# Designing a minibinder against a Sphingomonas steroid delta-isomerase

This site on steroid delta-isomerase from Sphingomonas poses a problem of mixed chemistry. Aromatic and aliphatic side chains lie among glutamates, a glutamine and exposed backbone groups. A binder has to cover the greasy parts without burying polar atoms that then have no partner.

Target sequence: MPNPEKMIAAVHAYIAAFDAGDPDAVAALYAENATCEDPIGTPQHHGREAIRAFYTESMKTGAKLKLEGPIRVAGDYAVFPFSVNLHYEGSDKRIDVIDTFKFDDNDHVIEMKAYWGQINMHGF

Starting binder, 67 residues: SVEEERKDLRERLRKLLIIYNPDLAKEVEKTEGKSPERLREILEEVKQYIRRGEQLTMENVKEIIAK

Co-folded model of the target and the binder:
């Protein structure tokens, strides 16, 4: 069973990796054979290297993440609300997101899903 | 210059698509050679999907660019 304290730490490390613009730090949270679906309903990225490439591109936006409420931990899952904050075309933009992280028995993210859509994009 | 304006509009489009889904941003390569006027139309149409709360899909991004 994954360790709840390590699950919470992984959420904070995920947020800190965006503050640092560090896609390698994000990739390190994932299992080698993990999936990432972001946003929900788009094709999944399979495996740590594809996930690293995804975050490398995503971080080019300069986005910073802010935790907006308590991290929920239940079974193998951490579920948390956060905002994505960035500048685009001279003004602040915000996206409201909920992520789910499913962990494996080695405390790595094996499945990530990000819940947001265009209606959650503000200031665009 | 025209070339500077085209480059700027393509980068604005690329960043907007990256913000939603980096896979969609690969489609910006298909805008090579398009005029500034056409690029502005493309960028505005993408923004309209966002403002309407409508999902951007690979299919509708390809359609927007191909028009």
């Amino acid at each position: 069973m994954p360790n709840p304290e390590k699950m919470i730490a992984a959420v904070h490390a995920y947020i800190a990796a965006f503050d640092a613009g560090d896609p390698d730090a994000v990739a390190a949270l994932y299992a080698e054979n993990a999936t990432c679906e972001d946003p929900i309903g788009t094709p999944q990225h399979h495996g740590r290297e594809a996930i690293r490439a995804f975050y490398t591109e995503s971080m080019k936006t300069g986005a910073k993440l802010k935790l907006e409420g308590p991290i929920r931990v239940a079974g193998d899952y951490a579920v948390f609300p956060f905002s994505v904050n960035l500048h685009y075309e001279g003004s602040d933009k915000r996206i409201d997101v909920i992520d789910t992280f499913k962990f494996d028995d080695n405390d790595h993210v094996i499945e990530m899903k990000a819940y947001w859509g265009q209606i959650n994009m503000h200031g665009f | 210059s025209v070339e500077e304006e085209r480059k700027d509009l393509r980068e604005r489009l690329r960043k907007l698509l990256i913000i939603y889904n980096p896979d969609l941003a690969k489609e910006v390569e298909k805008t090579e050679g398009k005029s500034p006027e056409r690029l502005r139309e493309i960028l505005e149409e993408v923004k309209q999907y966002i403002r309407r709360g409508e999902q951007l899909t690979m299919e509708n991004v390809k359609e927007i660019i191909a028009k």

All structures and binding outcomes here are computed, not measured.

In the starting model, the binder's first helix lays Leu16 and Ile19 against the target's Tyr88 and Phe124, while binder Arg12 forms a salt bridge with target Glu89. The binder's second and third helices and a loop add further contacts. Each variant is made from, and compared with, the best design so far, called the working design. Substitutions always refer to the binder.

## 1. Positions 21 and 51

Changing asparagine 21 to proline and arginine 51 to lysine is predicted to destabilize the complex severely, leaving no reliable binding pose. Binder Asn21, in a loop, only grazes target Asp38, Pro39 and Thr42, while Arg51 in helix 3 hydrogen-bonds to the backbone of target Phe124. A proline directly before the binder's Pro22 could distort the turn, though the two substitutions cannot be separated.

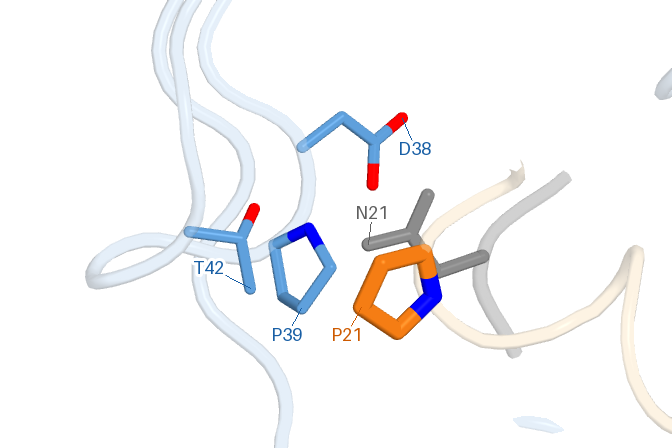
Asparagine 21 to proline near target Asp38, Pro39 and Thr42, with the old side chain gray, the new one orange and target residues blue. These views use one predicted model apiece and draw its polar contacts as dashes; the text goes by what most predictions agree on, which may be fewer bonds.

## 2. Position 50

Isoleucine 50 to asparagine leaves predicted binding about the same. In helix 3, Ile50 packs against target Met121 and Phe124. Asparagine keeps only the methionine contact, and binder Tyr20 loses touch with target Pro39. This hydrophobic contact appears to tolerate a polar replacement, but with no gain, Ile50 stays.

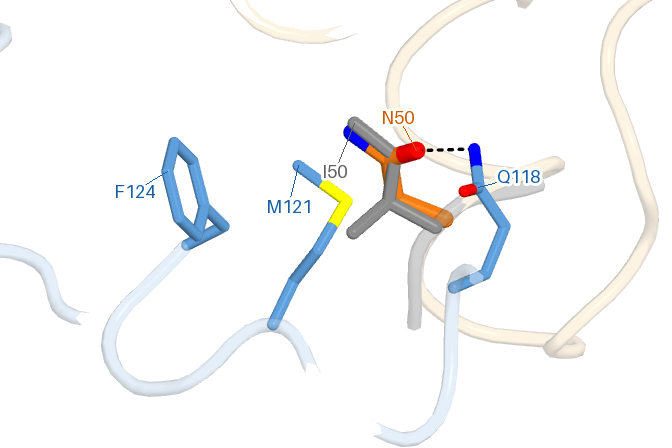
Isoleucine 50 to asparagine beside target Gln118, Met121 and Phe124.

## 3. Position 15

With lysine 15 changed to arginine, the predicted stability of the complex hardly moves. Lys15, in helix 1, lies against target Thr61 and Tyr88 and hydrogen-bonds to the backbone of target His87. Arginine retains only the Tyr88 packing, while binder Leu56 gains contact with target Gln118. The hydrogen bond seems dispensable, and the working design is unchanged.

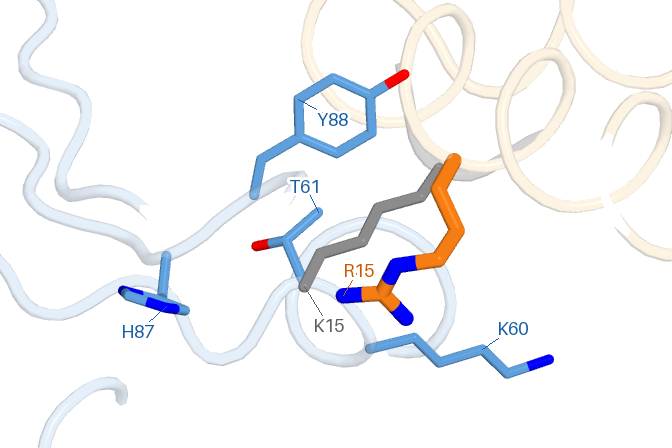
Lysine 15 to arginine with target Lys60, Thr61, His87 and Tyr88.

## 4. Positions 23 and 47

The variant combining aspartate 23 to asparagine with lysine 47 to isoleucine is predicted to bind more weakly. Position 23, in helix 2, brushes target His45 with either residue. Lys47, in helix 3, forms a salt bridge with target Glu89, whereas isoleucine makes no lasting contact. Losing that charge pair is the likelier cause, although it is not tested alone.

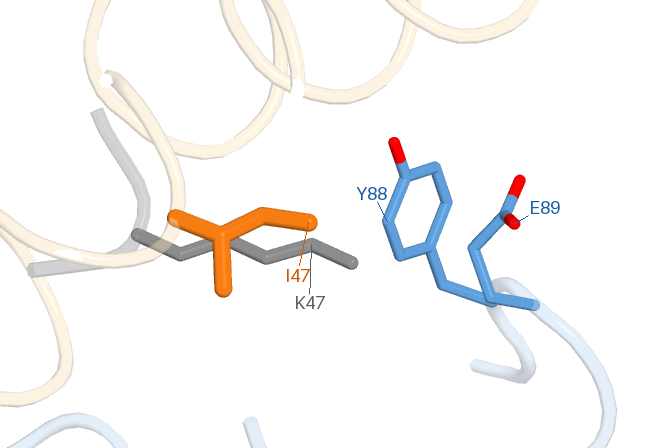
Lysine 47 to isoleucine near target Tyr88 and Glu89.

## 5. Positions 51 and 55

Arginine 51 to tryptophan plus glutamine 55 to leucine makes little difference to predicted binding. Tryptophan gives up the hydrogen bond to target Phe124 and merely skims target Gln118, and loop position 55 stays peripheral. Binder Leu16 and Tyr20 lose some packing, while binder Ile18 reaches target Ser58 and binder Asp23 hydrogen-bonds to target His45. These shifts may cancel, and neither substitution is kept.

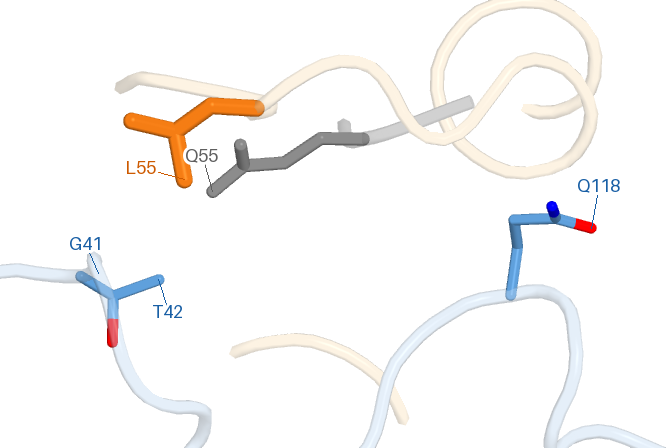
Glutamine 55 to leucine near target Gly41, Thr42 and Gln118.

## 6. Positions 15 and 51

Predicted affinity is essentially unchanged by lysine 15 to isoleucine together with arginine 51 to methionine. Both positions lose their hydrogen bonds to the target backbone. Ile15 still rests on target Tyr88, Met51 just reaches target Phe124, and binder Leu16 and Ile19 lose some aromatic packing. The pair is not adopted, but it suggests that neither position needs a positive charge.

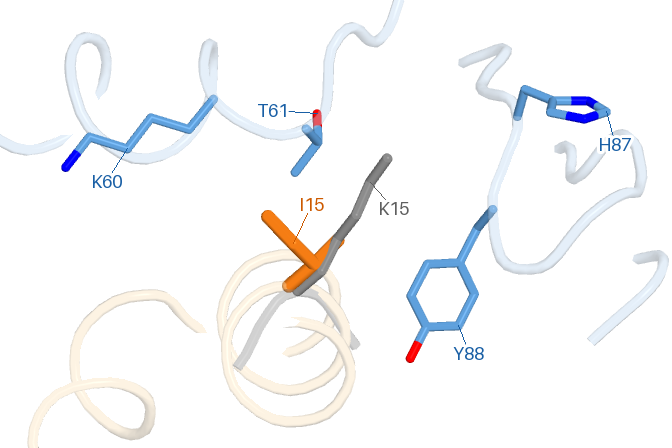
Lysine 15 to isoleucine with target Lys60, Thr61, His87 and Tyr88.

## 7. Positions 53 and 55

Glycine 53 to valine with glutamine 55 to tyrosine is predicted to destabilize the complex greatly, and no dependable pose emerges. Both original loop residues touch the target only lightly, Gly53 at Gln118 and Ile119, and Gln55 at Gly41 and Gln118. Glycine can adopt backbone angles that branched valine cannot, so loop strain is plausible, though the tyrosine may contribute.

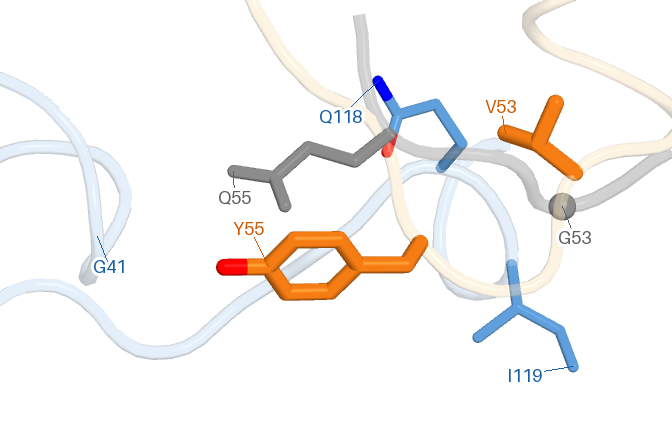
Glycine 53 to valine and glutamine 55 to tyrosine, laid onto the earlier design's pose beside target Gly41, Gln118 and Ile119.

## 8. Positions 34 and 55

Substituting lysine 34 to methionine and glutamine 55 to arginine is predicted to stabilize the complex. Loop position 34 has no persistent target contact before or after, and Arg55 only grazes target Gln118, so the contacts do not explain the gain. Both substitutions enter the working design.

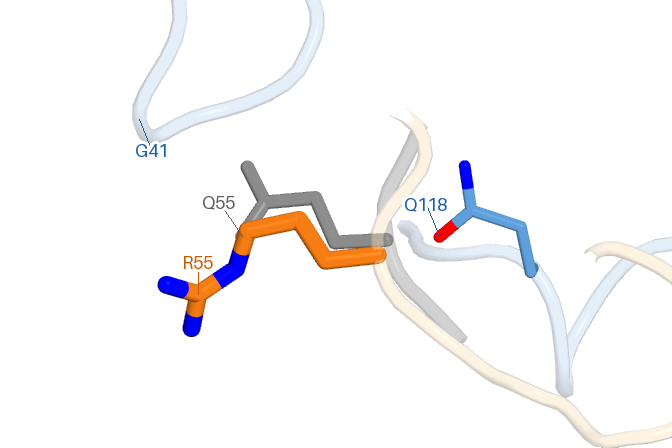
Glutamine 55 to arginine near target Gly41 and Gln118.

## 9. Positions 12 and 55

A variant carrying arginine 12 to isoleucine and arginine 55 to threonine is predicted to bind far more weakly, with no credible pose. In the working design, Arg12 of helix 1 packs against target Glu89, forms a salt bridge with it, and makes a backbone hydrogen bond with target Tyr88. Isoleucine has neither the reach nor the charge for that salt bridge. Arg55 has little contact to lose, so suspicion falls mainly on position 12.

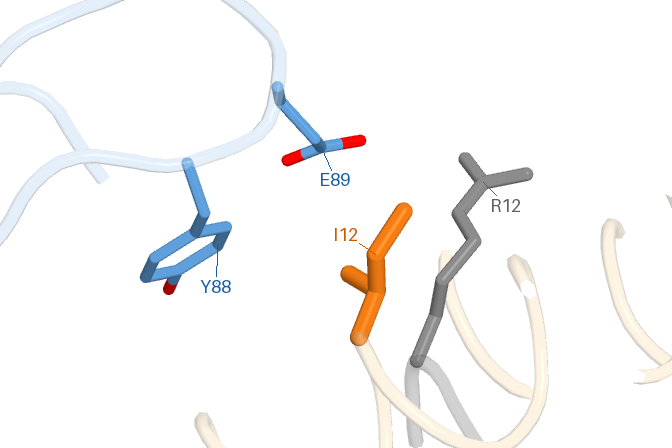
Arginine 12 to isoleucine beside target Tyr88 and Glu89.

## 10. Positions 20 and 55

Tyrosine 20 to serine, combined with arginine 55 to glutamate, is predicted to bind more tightly. Tyr20, in helix 1, packs against target Pro39, Trp116 and Gln118 and hydrogen-bonds to the glutamine. Serine makes only glancing contacts there, and Glu55 remains marginal.

Elsewhere, binder Leu56 gains packing and a backbone hydrogen bond with target Gln118, and binder Arg51 settles against target Phe124, although binder Arg12 loses its packing on target Glu89. Removing the ring may let the loop move closer, but the charge reversal could matter too. Both substitutions are carried forward.

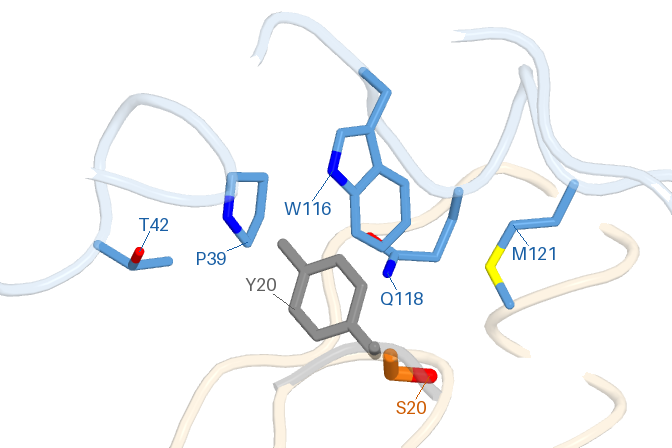
Tyrosine 20 to serine among target Pro39, Thr42, Trp116, Gln118 and Met121.

## 11. Position 56

On its own, leucine 56 to tyrosine is predicted to destabilize the complex sharply. This loop residue still packs against target Gln118 but loses its backbone hydrogen bond to it. New contacts appear from binder Ile18, Asp23 and Met58 to target Ser58, His45 and Thr42, respectively, without rescuing the result. The larger ring may disturb the loop or shift how the binder sits.

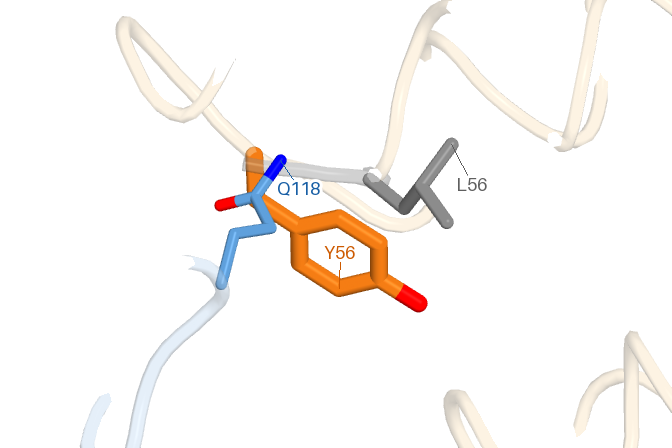
Leucine 56 to tyrosine beside target Gln118.

## 12. Positions 15 and 53

Much weaker binding is predicted for lysine 15 to alanine with glycine 53 to alanine, and the pose becomes uncertain. Alanine cannot reproduce the packing of Lys15 on target Thr61 and Tyr88, or its hydrogen bonds to the target backbone at Thr61 and His87. Arginine and isoleucine are tolerated at position 15, but both retain enough bulk to cover Tyr88. Losing that bulk, losing the loop glycine, or both could be responsible.

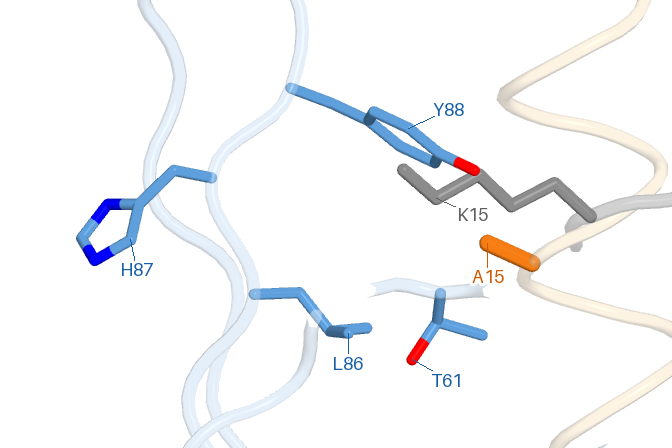
Lysine 15 to alanine with target Thr61, Leu86, His87 and Tyr88.

## 13. Positions 16 and 53

Leucine 16 to valine alongside glycine 53 to histidine is predicted to destabilize the complex. Val16, in helix 1, keeps leucine's contacts with target Tyr88 and Phe124, and His53 now packs on target Ile119. The backbone hydrogen bond to target Gln118 passes from binder Leu56 to binder Glu54, suggesting a rearranged loop. Valine's weaker preference for helices could also play a part.

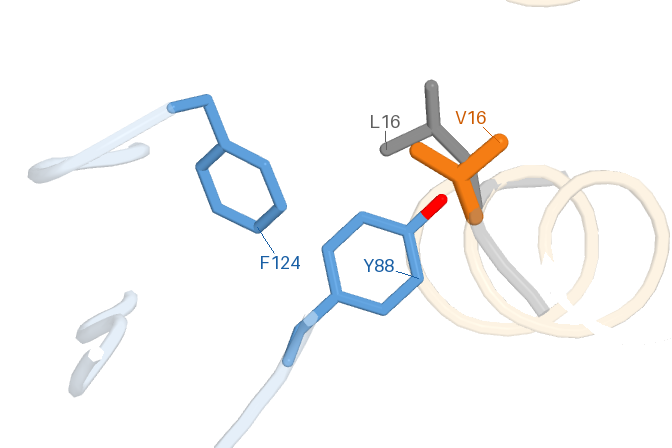
Leucine 16 to valine against target Tyr88 and Phe124.

## 14. Position 20

The single substitution of serine 20 to leucine is predicted to stabilize the complex. Where serine only brushes the surface, leucine packs against target Gln118 and Met121. A flexible, nonpolar side chain probably suits the methionine and fills space that serine leaves open.

Binder Arg51 loses its packing on target Phe124, and binder Leu56 loses its contacts with target Gln118. That missing hydrogen bond is therefore unlikely to explain variant 11 by itself. Leu20 joins the working design.

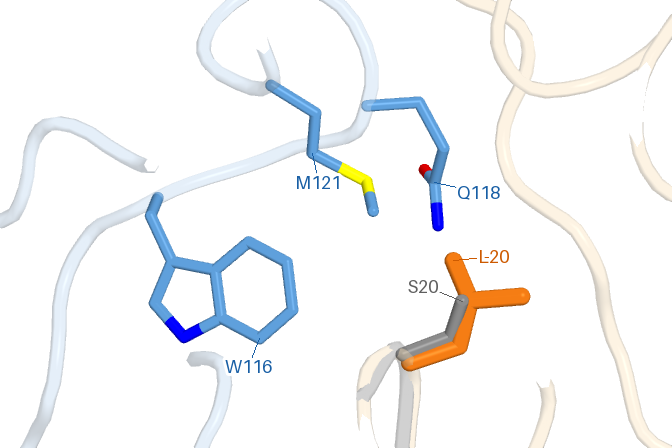
Serine 20 to leucine beside target Trp116, Gln118 and Met121.

## 15. Position 12

Arginine 12 to tyrosine is predicted to bind far more weakly, with no trustworthy pose. A neutral ring cannot replace the arginine's salt bridge to target Glu89, and it may fit poorly beside target Tyr88. Because nothing else changes, this variant ties the loss to position 12 and supports the reading of variant 9.

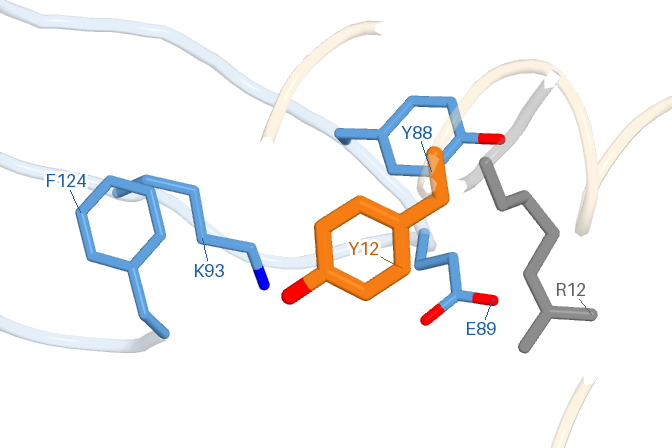
Arginine 12 to tyrosine near target Tyr88, Glu89, Lys93 and Phe124.

## 16. Positions 20 and 53

Together, leucine 20 to tyrosine and glycine 53 to tyrosine are predicted to destabilize the complex markedly. Tyr20 gives up target Met121 while packing on target Trp116 and Gln118 and hydrogen-bonding to the latter. Tyr53 packs on target Gln118 and Ile119, and binder Ile50 shifts from target Phe124 toward Gln118. Crowding around the glutamine or strain in the loop could outweigh the added contacts.

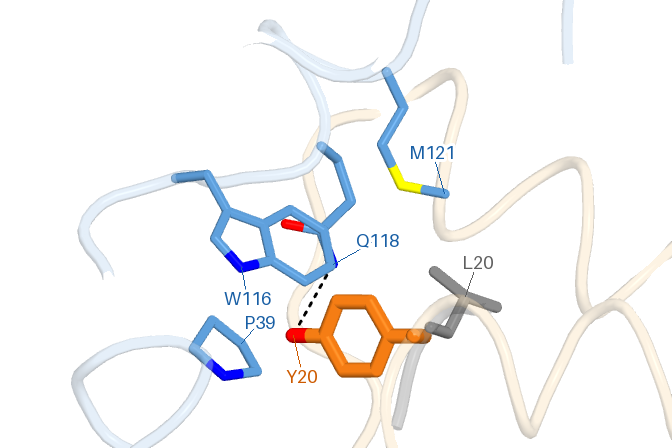
Leucine 20 to tyrosine among target Pro39, Trp116, Gln118 and Met121.

## 17. Positions 22 and 60

Weaker binding is predicted for proline 22 to valine with asparagine 60 to serine. Valine meets the same target residues as proline, namely Phe54, Glu57 and Ser58, and position 60 in helix 4 has no stable target contact either way. The contacts leave the loss unexplained, though proline's rigidity may help set the start of helix 2.

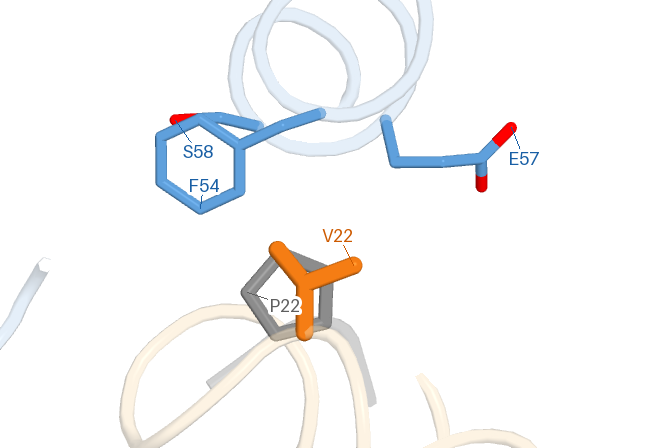
Proline 22 to valine against target Phe54, Glu57 and Ser58.

## What this target wants from a binder

The best design overall is variant 14, which differs from the start by tyrosine 20 to leucine, lysine 34 to methionine and glutamine 55 to glutamate. It is predicted to bind far more tightly than the starting binder, with a confidently modelled interface.

Final sequence: SVEEERKDLRERLRKLLIILNPDLAKEVEKTEGMSPERLREILEEVKQYIRRGEELTMENVKEIIAK

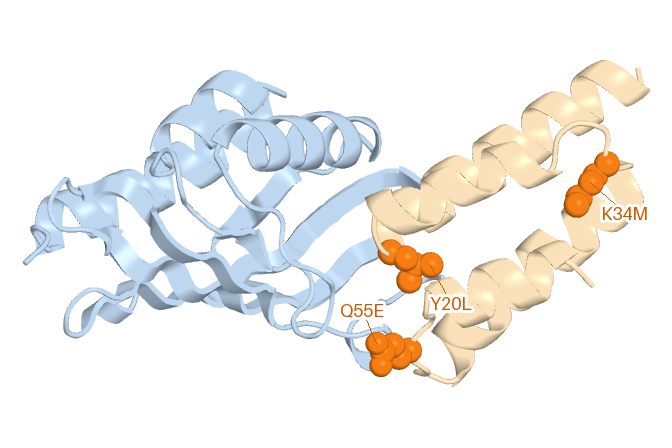
The final complex, with the target pale blue, the binder pale orange and the side chains that differ from the start as orange spheres.

The predictions favor positive charge facing target Glu89, supplied by binder Arg12 and probably Lys47. In the model, binder Leu16 and Ile19 provide aliphatic cover for target Tyr88 and Phe124, though Ile19 is never varied. Binder Pro22 sits against the target helix bearing Phe54. At binder position 20, leucine is favored over serine, apparently for its packing on target Gln118 and Met121.

Binder position 15 seems to need enough bulk to reach target Tyr88, but no particular charge, while positions 50 and 51 tolerate the quite different residues seen in variants 2, 5 and 6.

The predictions argue against tyrosine at binder positions 12 and 56, and they suggest caution with proline at 21. They also favor keeping binder Gly53, since every variant replacing it fares worse, although always alongside another substitution. Extra contacts from bulky residues in that loop do not translate into tighter predicted binding.